# An antibody Fv against a Cryobacterium HIT domain protein

A tryptophan in a loop was the most distinctive residue at the binding site on this target, a HIT domain-containing protein from Cryobacterium. Nearby lay a cluster of histidines and strands bearing hydrophobic side chains.

Target sequence: MCHRVVTTLVVPKQHVKYLWDLHPDMAACLGVGLQRVARRLEDRLQPDGLTLFQSNRSAGWQTVFHAHFHLVPRSESDELVPSWTKRDGDYED

Starting Fv: VH: DVQLQESGPSLVKPSQTLSLTCSVTGDSEDIFVWSWIRKFPGNRLEYMGYVLDSGDTYYNPSLKSRISITRDTSKNQYYLDLNSVTTEDTATYYCANVLLEYWGQGTLVTVSA VL: DIVLTQSPATLSVTPGNSVSLSCRASQSIGLLLHWYQQKSHESPRLLIKYVALRDSGIPSRFRGRGRGTRFRLSINSVETEDFGMYFCQQDRGASPTFGGGTKLEIK

Co-folded model of the target and the binder:
């Protein structure tokens, strides 16, 4: 296959740092791999949402300089600590 | 499954080079980032750096002049070299794949005269 | 560098009670916040990745919440096996950093 799948990461086997350096054939194959992993996550987890992201360069939040894609299942219960603690005292509305 | 195991000396003298090996066993085909992390007395964790399958490296700026991380793909091993150690480098050293959630058992290295 | 501040430093709890551990980032880190458990004489164990996604085999009593700069790890009905250190880690900055840890100990 054109990629590796590790938990919720999809990683092209071509070593490139950035999305725009992918060979077009590799990019197309990777798109199919992303779709397959997303389908598996939906079938297995039925998440409330799914976030797909990929970062390029330090300003784009990249920390590992080999292109990699995150697919992150989300639930509505992963919000911030409830704001009611801000209400009980001197907290703002 | 993947297992990581650190090996190397447990005692190093100041000014010497600390050299550690991480041996990887199991199904590691999908691992592409190989990292070293250390834990100081007092429970502070420090990310030291990584090496990729390609040989490209990243080093924490606080260590950049002293650290080298390399990999031997034929042996499925990767290595940490930390030059010019002091007693402040006493820590438990872990190899890990940060993106893949696997950690070695750790090895305590004491730097003492 | 992005600083992660964990509080409290030590949290004493009787098994069966619930706790909440705090991690605050010095700047927004989006969803790039992970939680690790480290018991005595063991290596760190990934508990939760991307704020709220439990790693394989992690009991449902562990729950992560938050976004941006404020994050919490909740443990419902603490079990004796849960005592140890808990660390948050960010993965947005140039170098990953860890919080200082919260020690969860028996009351």
């Amino acid at each position: 296959m054109c990629h590796r799948v590790v938990t919720t990461l999809v990683v092209p086997k071509q070593h490139v740092k950035y999305l725009w350096d992918l060979h077009p054939d590799m990019a197309a194959c990777l798109g199919v791999g992303l779709q397959r992993v997303a389908r598996r996550l939906e079938d297995r987890l039925q998440p409330d949402g799914l976030t797909l992201f990929q970062s390029n360069r330090s300003a784009g939040w990249q920390t590992v300089f080999h292109a990699h894609f995150h697919l992150v299942p989300r639930s509505e219960s992963d919000e911030l600590v409830p704001s009611w603690t801000k209400r009980d005292g001197d907290y703002e509305d | 499954d993947v297992q990581l195991q650190e090996s190397g000396p447990s005692l190093v003298k100041p000014s010497q080079t600390l050299s550690l090996t991480c041996s990887v066993t199991g199904d590691s085909e999908d691992i592409f980032v190989w990292s070293w992390i250390r834990k100081f007395p007092g429970n502070r964790l420090e990310y030291m750096g990584y090496v990729l399958d390609s040989g490209d490296t990243y080093y924490n700026p606080s260590l950049k002049s002293r650290i080298s991380i390399t990999r031997d793909t034929s042996k499925n091993q990767y290595y940490l070299d930390l030059n010019s150690v002091t007693t402040e480098d006493t820590a438990t050293y872990y190899c890990a794949n940060v993106l893949l959630e696997y950690w070695g058992q750790g090895t305590l290295v004491t730097v003492s005269a | 560098d992005i600083v992660l501040t964990q509080s409290p430093a030590t949290l004493s709890v009787t098994p069966g009670n619930s706790v909440s551990l705090s991690c605050r980032a010095s700047q927004s880190i989006g969803l790039l916040l992970h939680w690790y458990q480290q018991k005595s004489h063991e290596s760190p164990r990934l508990l939760i990745k991307y704020v709220a996604l439990r790693d394989s085999g992690i009991p449902s009593r562990f729950r992560g919440r938050g976004r941006g700069t404020r994050f919490r790890l909740s443990i419902n009905s603490v079990e004796t096996e849960d005592f140890g250190m808990y660390f948050c880690q960010q993965d947005r900055g140039a170098s990953p950093t860890f919080g200082g840890g919260t020690k969860l100990e028996i009351k």

All structures, and all verdicts on whether a swap helped binding, were computed rather than measured. The prefixes H: and L: mark the binder's heavy and light chains, and unprefixed residues belong to the target. Numbering is sequential along each chain.

## CDR-L1 beside F53 and W61

The predicted effect of the first candidate, L:L32M, on binding was positive. Leucine had rested against F53 and W61, whereas methionine kept only F53. Elsewhere, L:R65 reached L80 and L:D91 lost its hydrogen bond to T63. The flexible, unbranched side chain may have fitted the aromatic surface more comfortably. This became the running best.

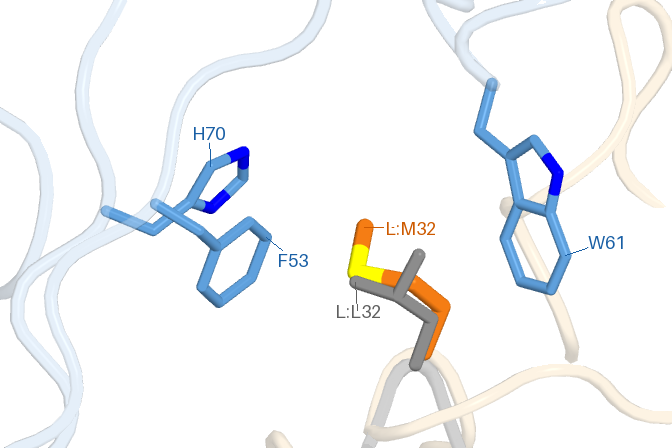
L:L32M near F53, W61 and H70, with the old side chain gray, the new one orange and target residues blue. Each close-up shows one of several predicted models, with close polar atoms joined by dashes; the discussion ignores those that don't recur across predictions.

## CDR-H1 and CDR-H3 along the N-terminal segment

Between the running best and the candidate carrying H:E29T and H:E101V, the running best was predicted to bind far better. H:E29 had grazed R4 and H:E101 had lain against T7, but the variant could not be placed reliably. Both swaps removed a negative charge, and neither could be blamed alone.

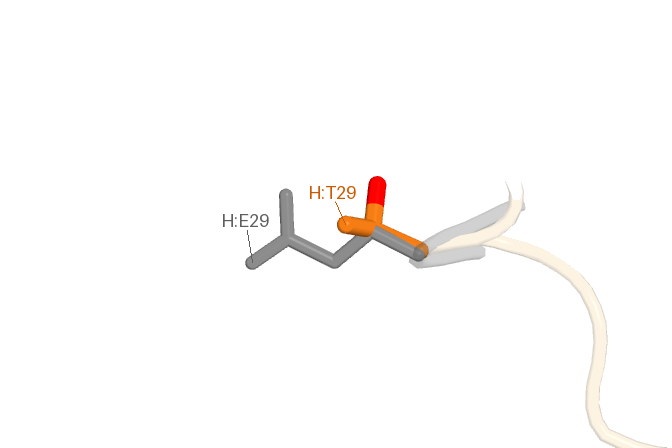
H:E29T, laid onto the earlier design's pose, with no target residue close enough to draw.

There was reason to expect that H:V98T with H:E101D weakened binding. These CDR-H3 positions lost their steady contacts with V6 and T7, respectively. Other residues picked up R4 and V6, but the L:R67 salt bridge to E79 disappeared. Threonine's polarity or aspartate's shorter reach could have been responsible.

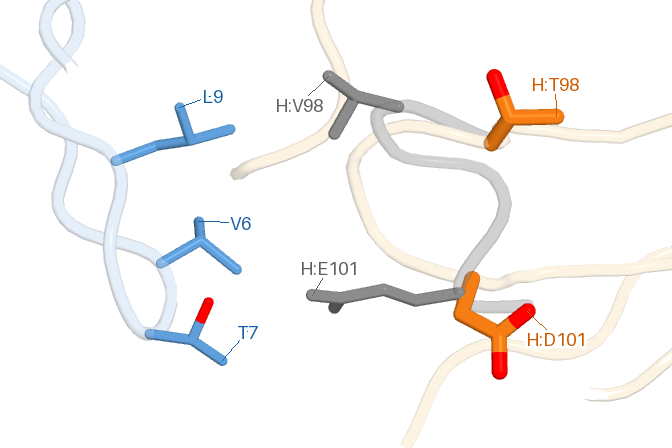
H:V98T and H:E101D near V6, T7 and L9.

## The light chain on the strands around H70

Compared with the running best, the L:Y50F candidate showed a large loss of predicted affinity. This CDR-L2 tyrosine had packed against F53, H70 and V72 and hydrogen-bonded to H70. Phenylalanine kept the ring but yielded no trustworthy pose, suggesting that the hydroxyl helped anchor the interface.

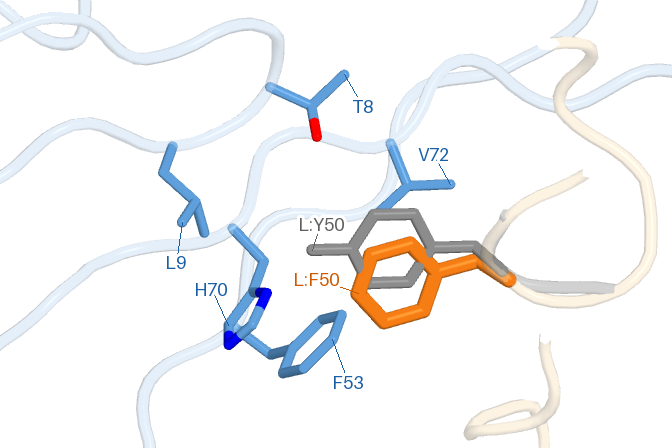
L:Y50F, laid onto the earlier design's pose, near F53, H70 and V72.

With L:L31Y and L:Y50V together, modelled binding fell steeply. The CDR-L1 leucine had contacted T51 and R74, and the variant had no dependable placement. One swap added bulk while the other removed the ring and hydroxyl beside H70, so their effects were confounded.

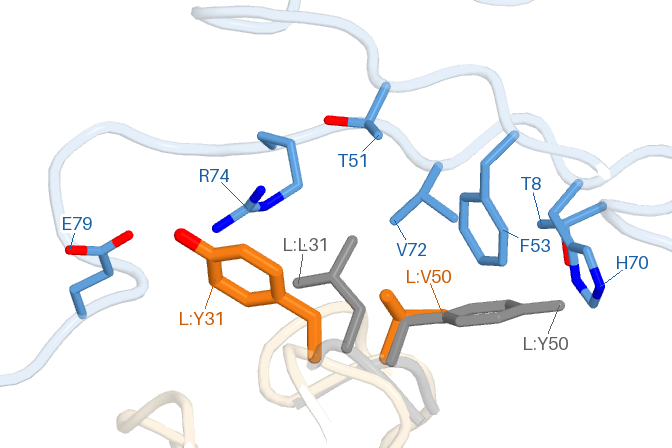
L:L31Y and L:Y50V, laid onto the earlier design's pose, near T51, F53, H70 and R74.

## The loop from W61 to F65

The computed effect of H:Y50R on binding was negative. This CDR-H2 tyrosine had covered V64 and hydrogen-bonded to the backbone of T63 and F65. Arginine retained V64 and T63 but dropped the F65 bond, and the L:R67 salt bridge to E79 also went. A rigid ring probably presented its polar tip to this loop better than a flexible chain did.

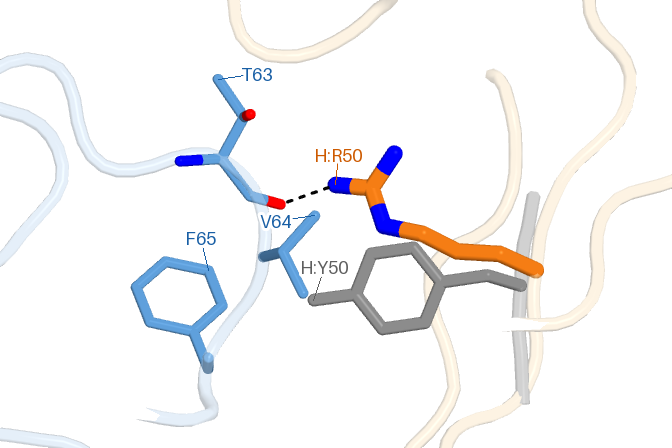
H:Y50R beside T63, V64 and F65.

Of the running best and the candidate with H:V33R and L:I29Y, the former was expected to bind much more strongly. In CDR-H1, H:V33 had sat against V64, while L:I29 of CDR-L1 had only brushed W61. No reliable complex emerged. Either larger side chain might have crowded the loop, and arginine also brought charge to a hydrophobic contact.

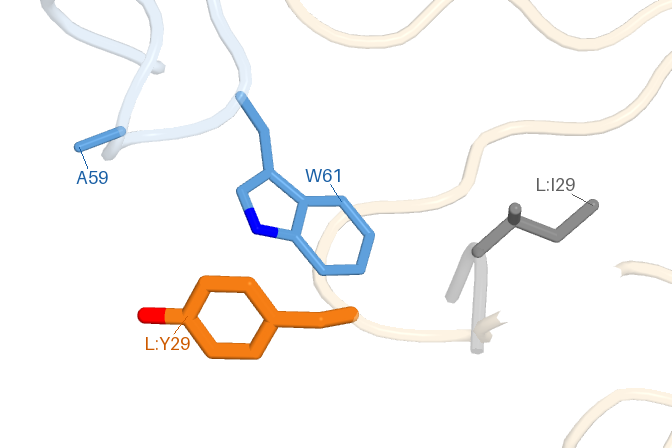
L:I29Y, laid onto the earlier design's pose, near A59 and W61.

## Around T51, R4 and V11

The modelling gave reason to expect far weaker binding from L:L31A. Leucine had reached T51 and R74, and with alanine the binder found no convincing position. A methyl group was presumably too small to fill that space.

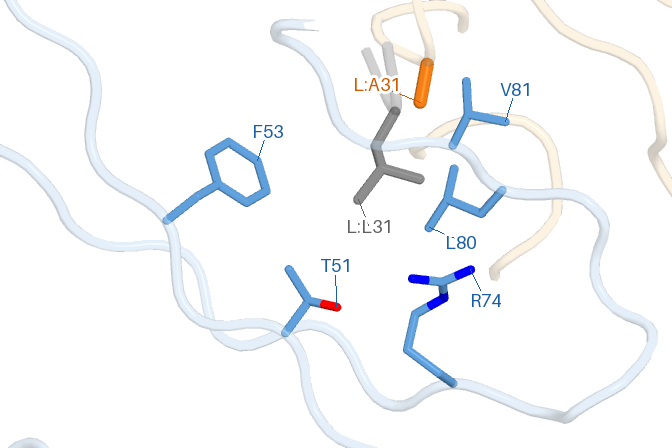
L:L31A near T51, F53 and R74.

Relative to the running best, the H:D30Y candidate lost predicted affinity. The CDR-H1 aspartate had skimmed R4, V5 and V6, and tyrosine settled against V6. L:L31 gained contacts with F53 and L80, but L:R65 left L80 and L:R67 lost its salt bridge to E79. The ring may have shifted the binder, trading a local gain for distant losses.

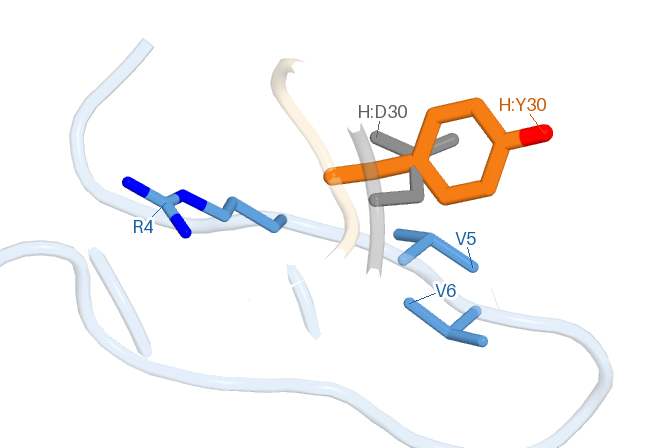
H:D30Y beside R4, V5 and V6.

Predicted binding dropped sharply with H:F32L and L:G93P. The CDR-H1 phenylalanine had nestled against V11, V64 and H66, while the CDR-L3 glycine had lightly touched T63. The variant's pose was uncertain. Losing a flat ring or stiffening the loop with proline could each have caused this.

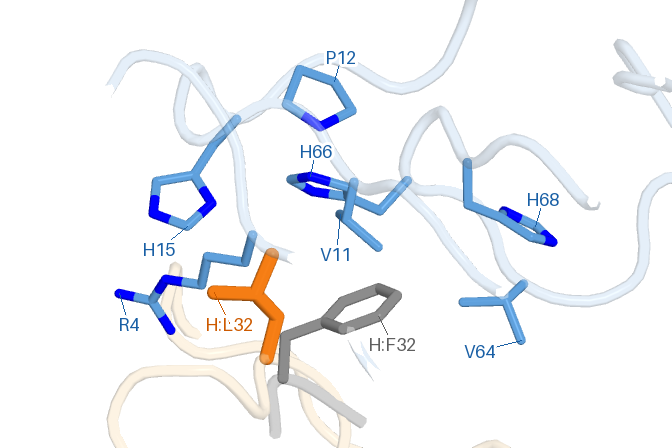
H:F32L near V11, V64, H66 and H68.

## CDR-L2 and CDR-H3 around L9

The predicted effect of L:Y50I on binding was strongly negative. Tyrosine's contacts with F53, H70 and V72 gave way to an unresolved pose. Isoleucine is hydrophobic, but it could neither offer an aromatic face nor hydrogen-bond to H70.

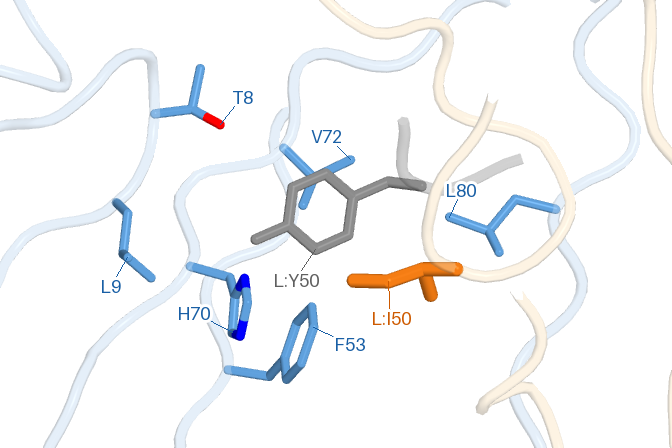
L:Y50I near F53, H70 and V72.

Set against the H:L99G candidate, the running best was by far the better binder in the predictions. This CDR-H3 leucine had packed against L9, and the glycine variant lacked a credible pose. Removing the side chain probably uncovered L9 and may also have loosened the CDR.

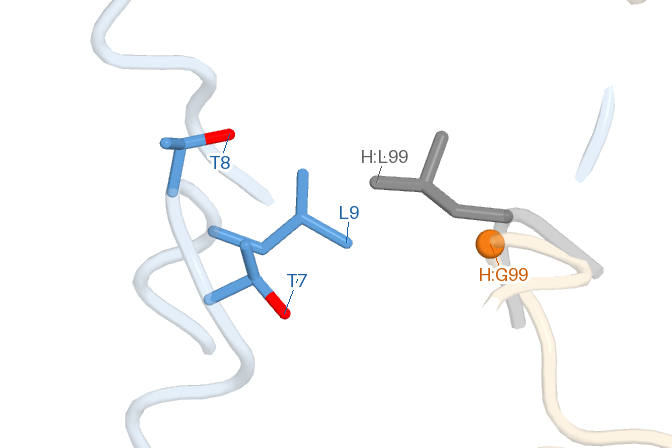
H:L99G near T7, T8 and L9.

There were grounds to expect that L:Y50V alone made binding much weaker. Valine could not supply tyrosine's ring or its bond to H70, and again no pose was dependable. This swap was therefore enough to account for the earlier result with L:L31Y, leaving that tyrosine's own effect unknown.

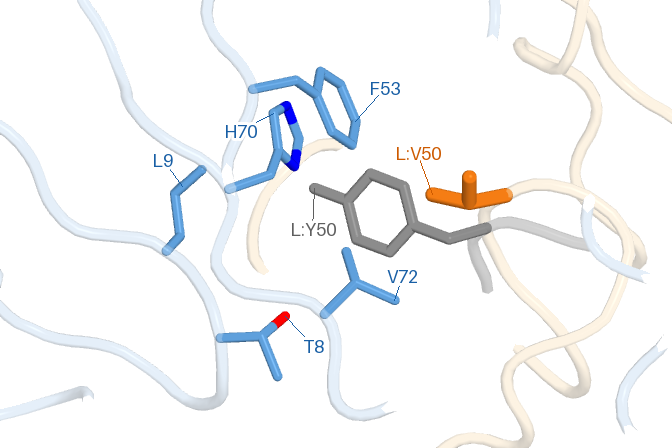
L:Y50V, laid onto the earlier design's pose, near F53, H70 and V72.

## CDR-H2 and its neighbors, from H15 to H66

In comparison with the running best, the candidate combining H:L52F and L:Y50F showed a severe loss of computed affinity. H:L52 had made glancing contact with H15, V64, F65 and H66, and the variant could not be positioned with confidence. Since L:Y50F had done the same alone, little could be learned about H:L52F.

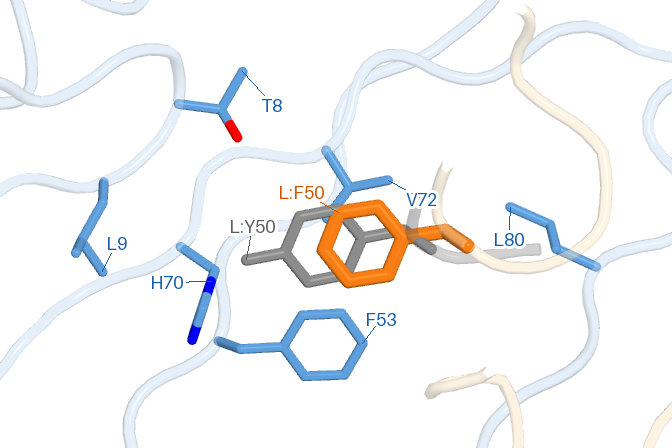
L:Y50F, laid onto the earlier design's pose, near T8, F53 and H70.

With H:Y58R, predicted binding went up. This CDR-H2 tyrosine had made no lasting target contact, whereas arginine lay against F65 and hydrogen-bonded to the T63 backbone. H:Y50 gave up its own bond to T63, and L:D91 regained one. Arginine's length and hydrogen-bond donors likely let an idle position reach the loop. The swap joined L:L32M in the running best.

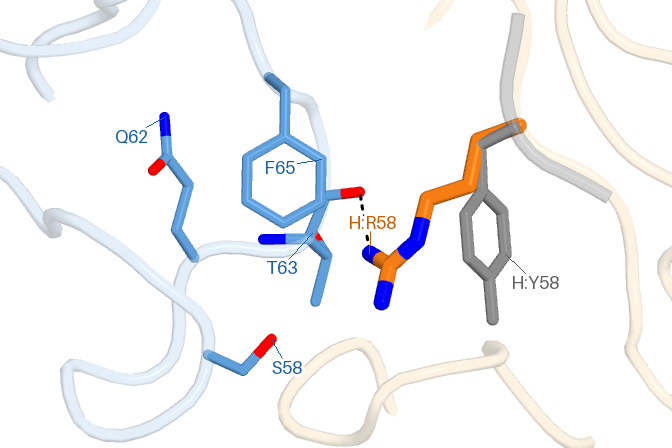
H:Y58R near Q62, T63 and F65.

The modelled effect of H:S54A on binding was neutral. Serine and alanine at this CDR-H2 position both rested against H15, so the hydroxyl appeared dispensable. The running best stayed unchanged.

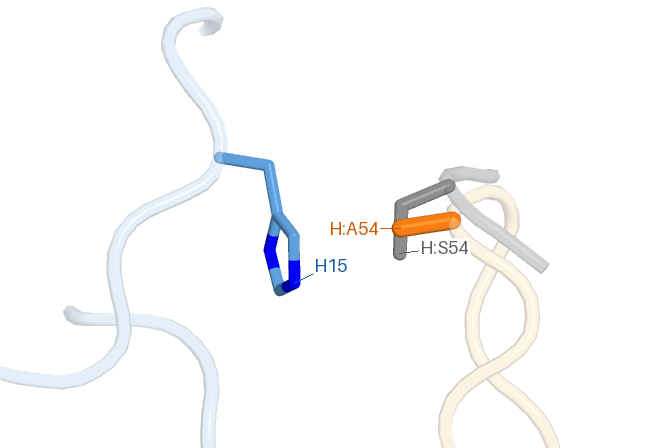
H:S54A beside H15.

Of the running best and the H:F32I candidate, the running best was predicted to be much the stronger binder. Isoleucine kept phenylalanine's contacts with V11 and H66 and added R4. Farther off, L:L31 left T51 and the backbone hydrogen bond between L:G66 and D78 vanished. The local contacts did not explain so large a loss, although a branched side chain may have seated less well than a flat ring.

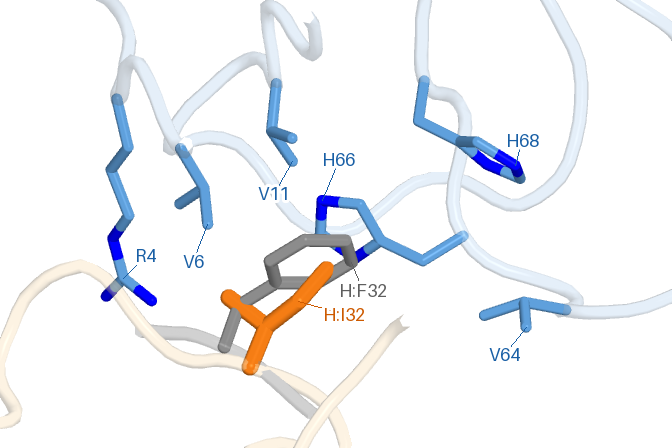
H:F32I near R4, V11, H66 and H68.

There was reason to expect that H:S54A together with L:I29L strengthened binding. Alanine again lay against H15, while the light-chain leucine lost even isoleucine's faint touch on W61. Because H:S54A alone had been neutral, the gain pointed to L:I29L or to the pairing, though the contacts did not show why. Both swaps were kept.

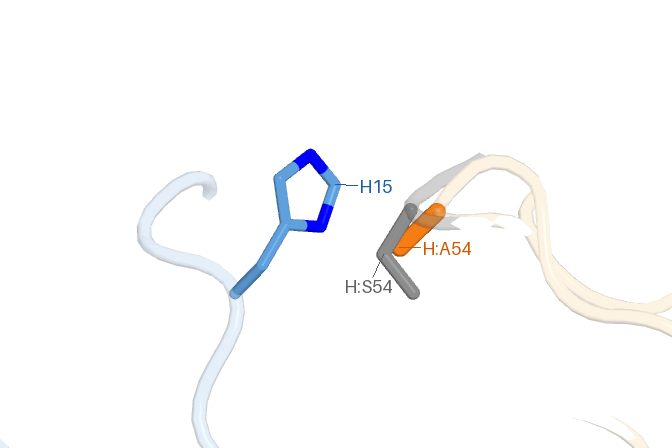
H:S54A next to H15.

## The whole interface

The best design overall carried L:L32M, H:Y58R, H:S54A and L:I29L. It was predicted to bind far better than the starting Fv, with moderate confidence in its modelled interface.

Final Fv: VH: DVQLQESGPSLVKPSQTLSLTCSVTGDSEDIFVWSWIRKFPGNRLEYMGYVLDAGDTRYNPSLKSRISITRDTSKNQYYLDLNSVTTEDTATYYCANVLLEYWGQGTLVTVSA VL: DIVLTQSPATLSVTPGNSVSLSCRASQSLGLMLHWYQQKSHESPRLLIKYVALRDSGIPSRFRGRGRGTRFRLSINSVETEDFGMYFCQQDRGASPTFGGGTKLEIK

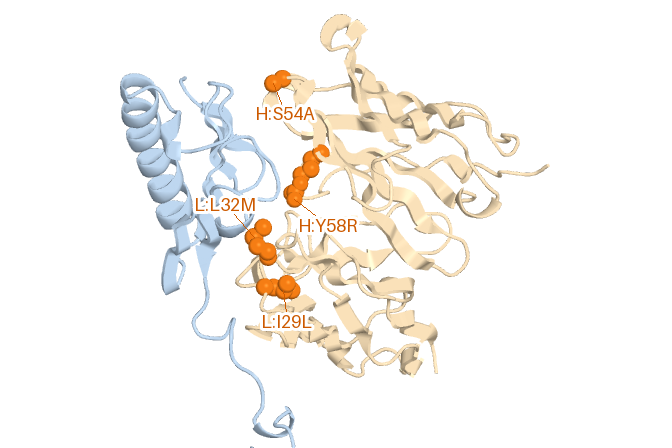
The final complex, with the target pale blue, the binder pale orange and side chains that differ from the start as orange spheres.

The predictions favored a tyrosine at L:50, with its ring against F53, H70 and V72 and its hydroxyl available for hydrogen bonding. Phenylalanine, isoleucine and valine all fared badly there. They also favored substantial hydrophobic side chains nearby: leucine at L:31 against T51 and R74, methionine at L:32 against F53, leucine at H:99 against L9, and phenylalanine at H:32 against V11 and H66.

Along T63 to F65, the preferred arrangement was tyrosine at H:50 and arginine at H:58, both hydrogen-bonding to the target's backbone. H:54 accepted either serine or alanine, and leucine at L:29 was favored alongside the alanine. The predictions argued against trimming L:31 or H:99, putting isoleucine at H:32 or arginine at H:50, and adding a tyrosine ring at H:30.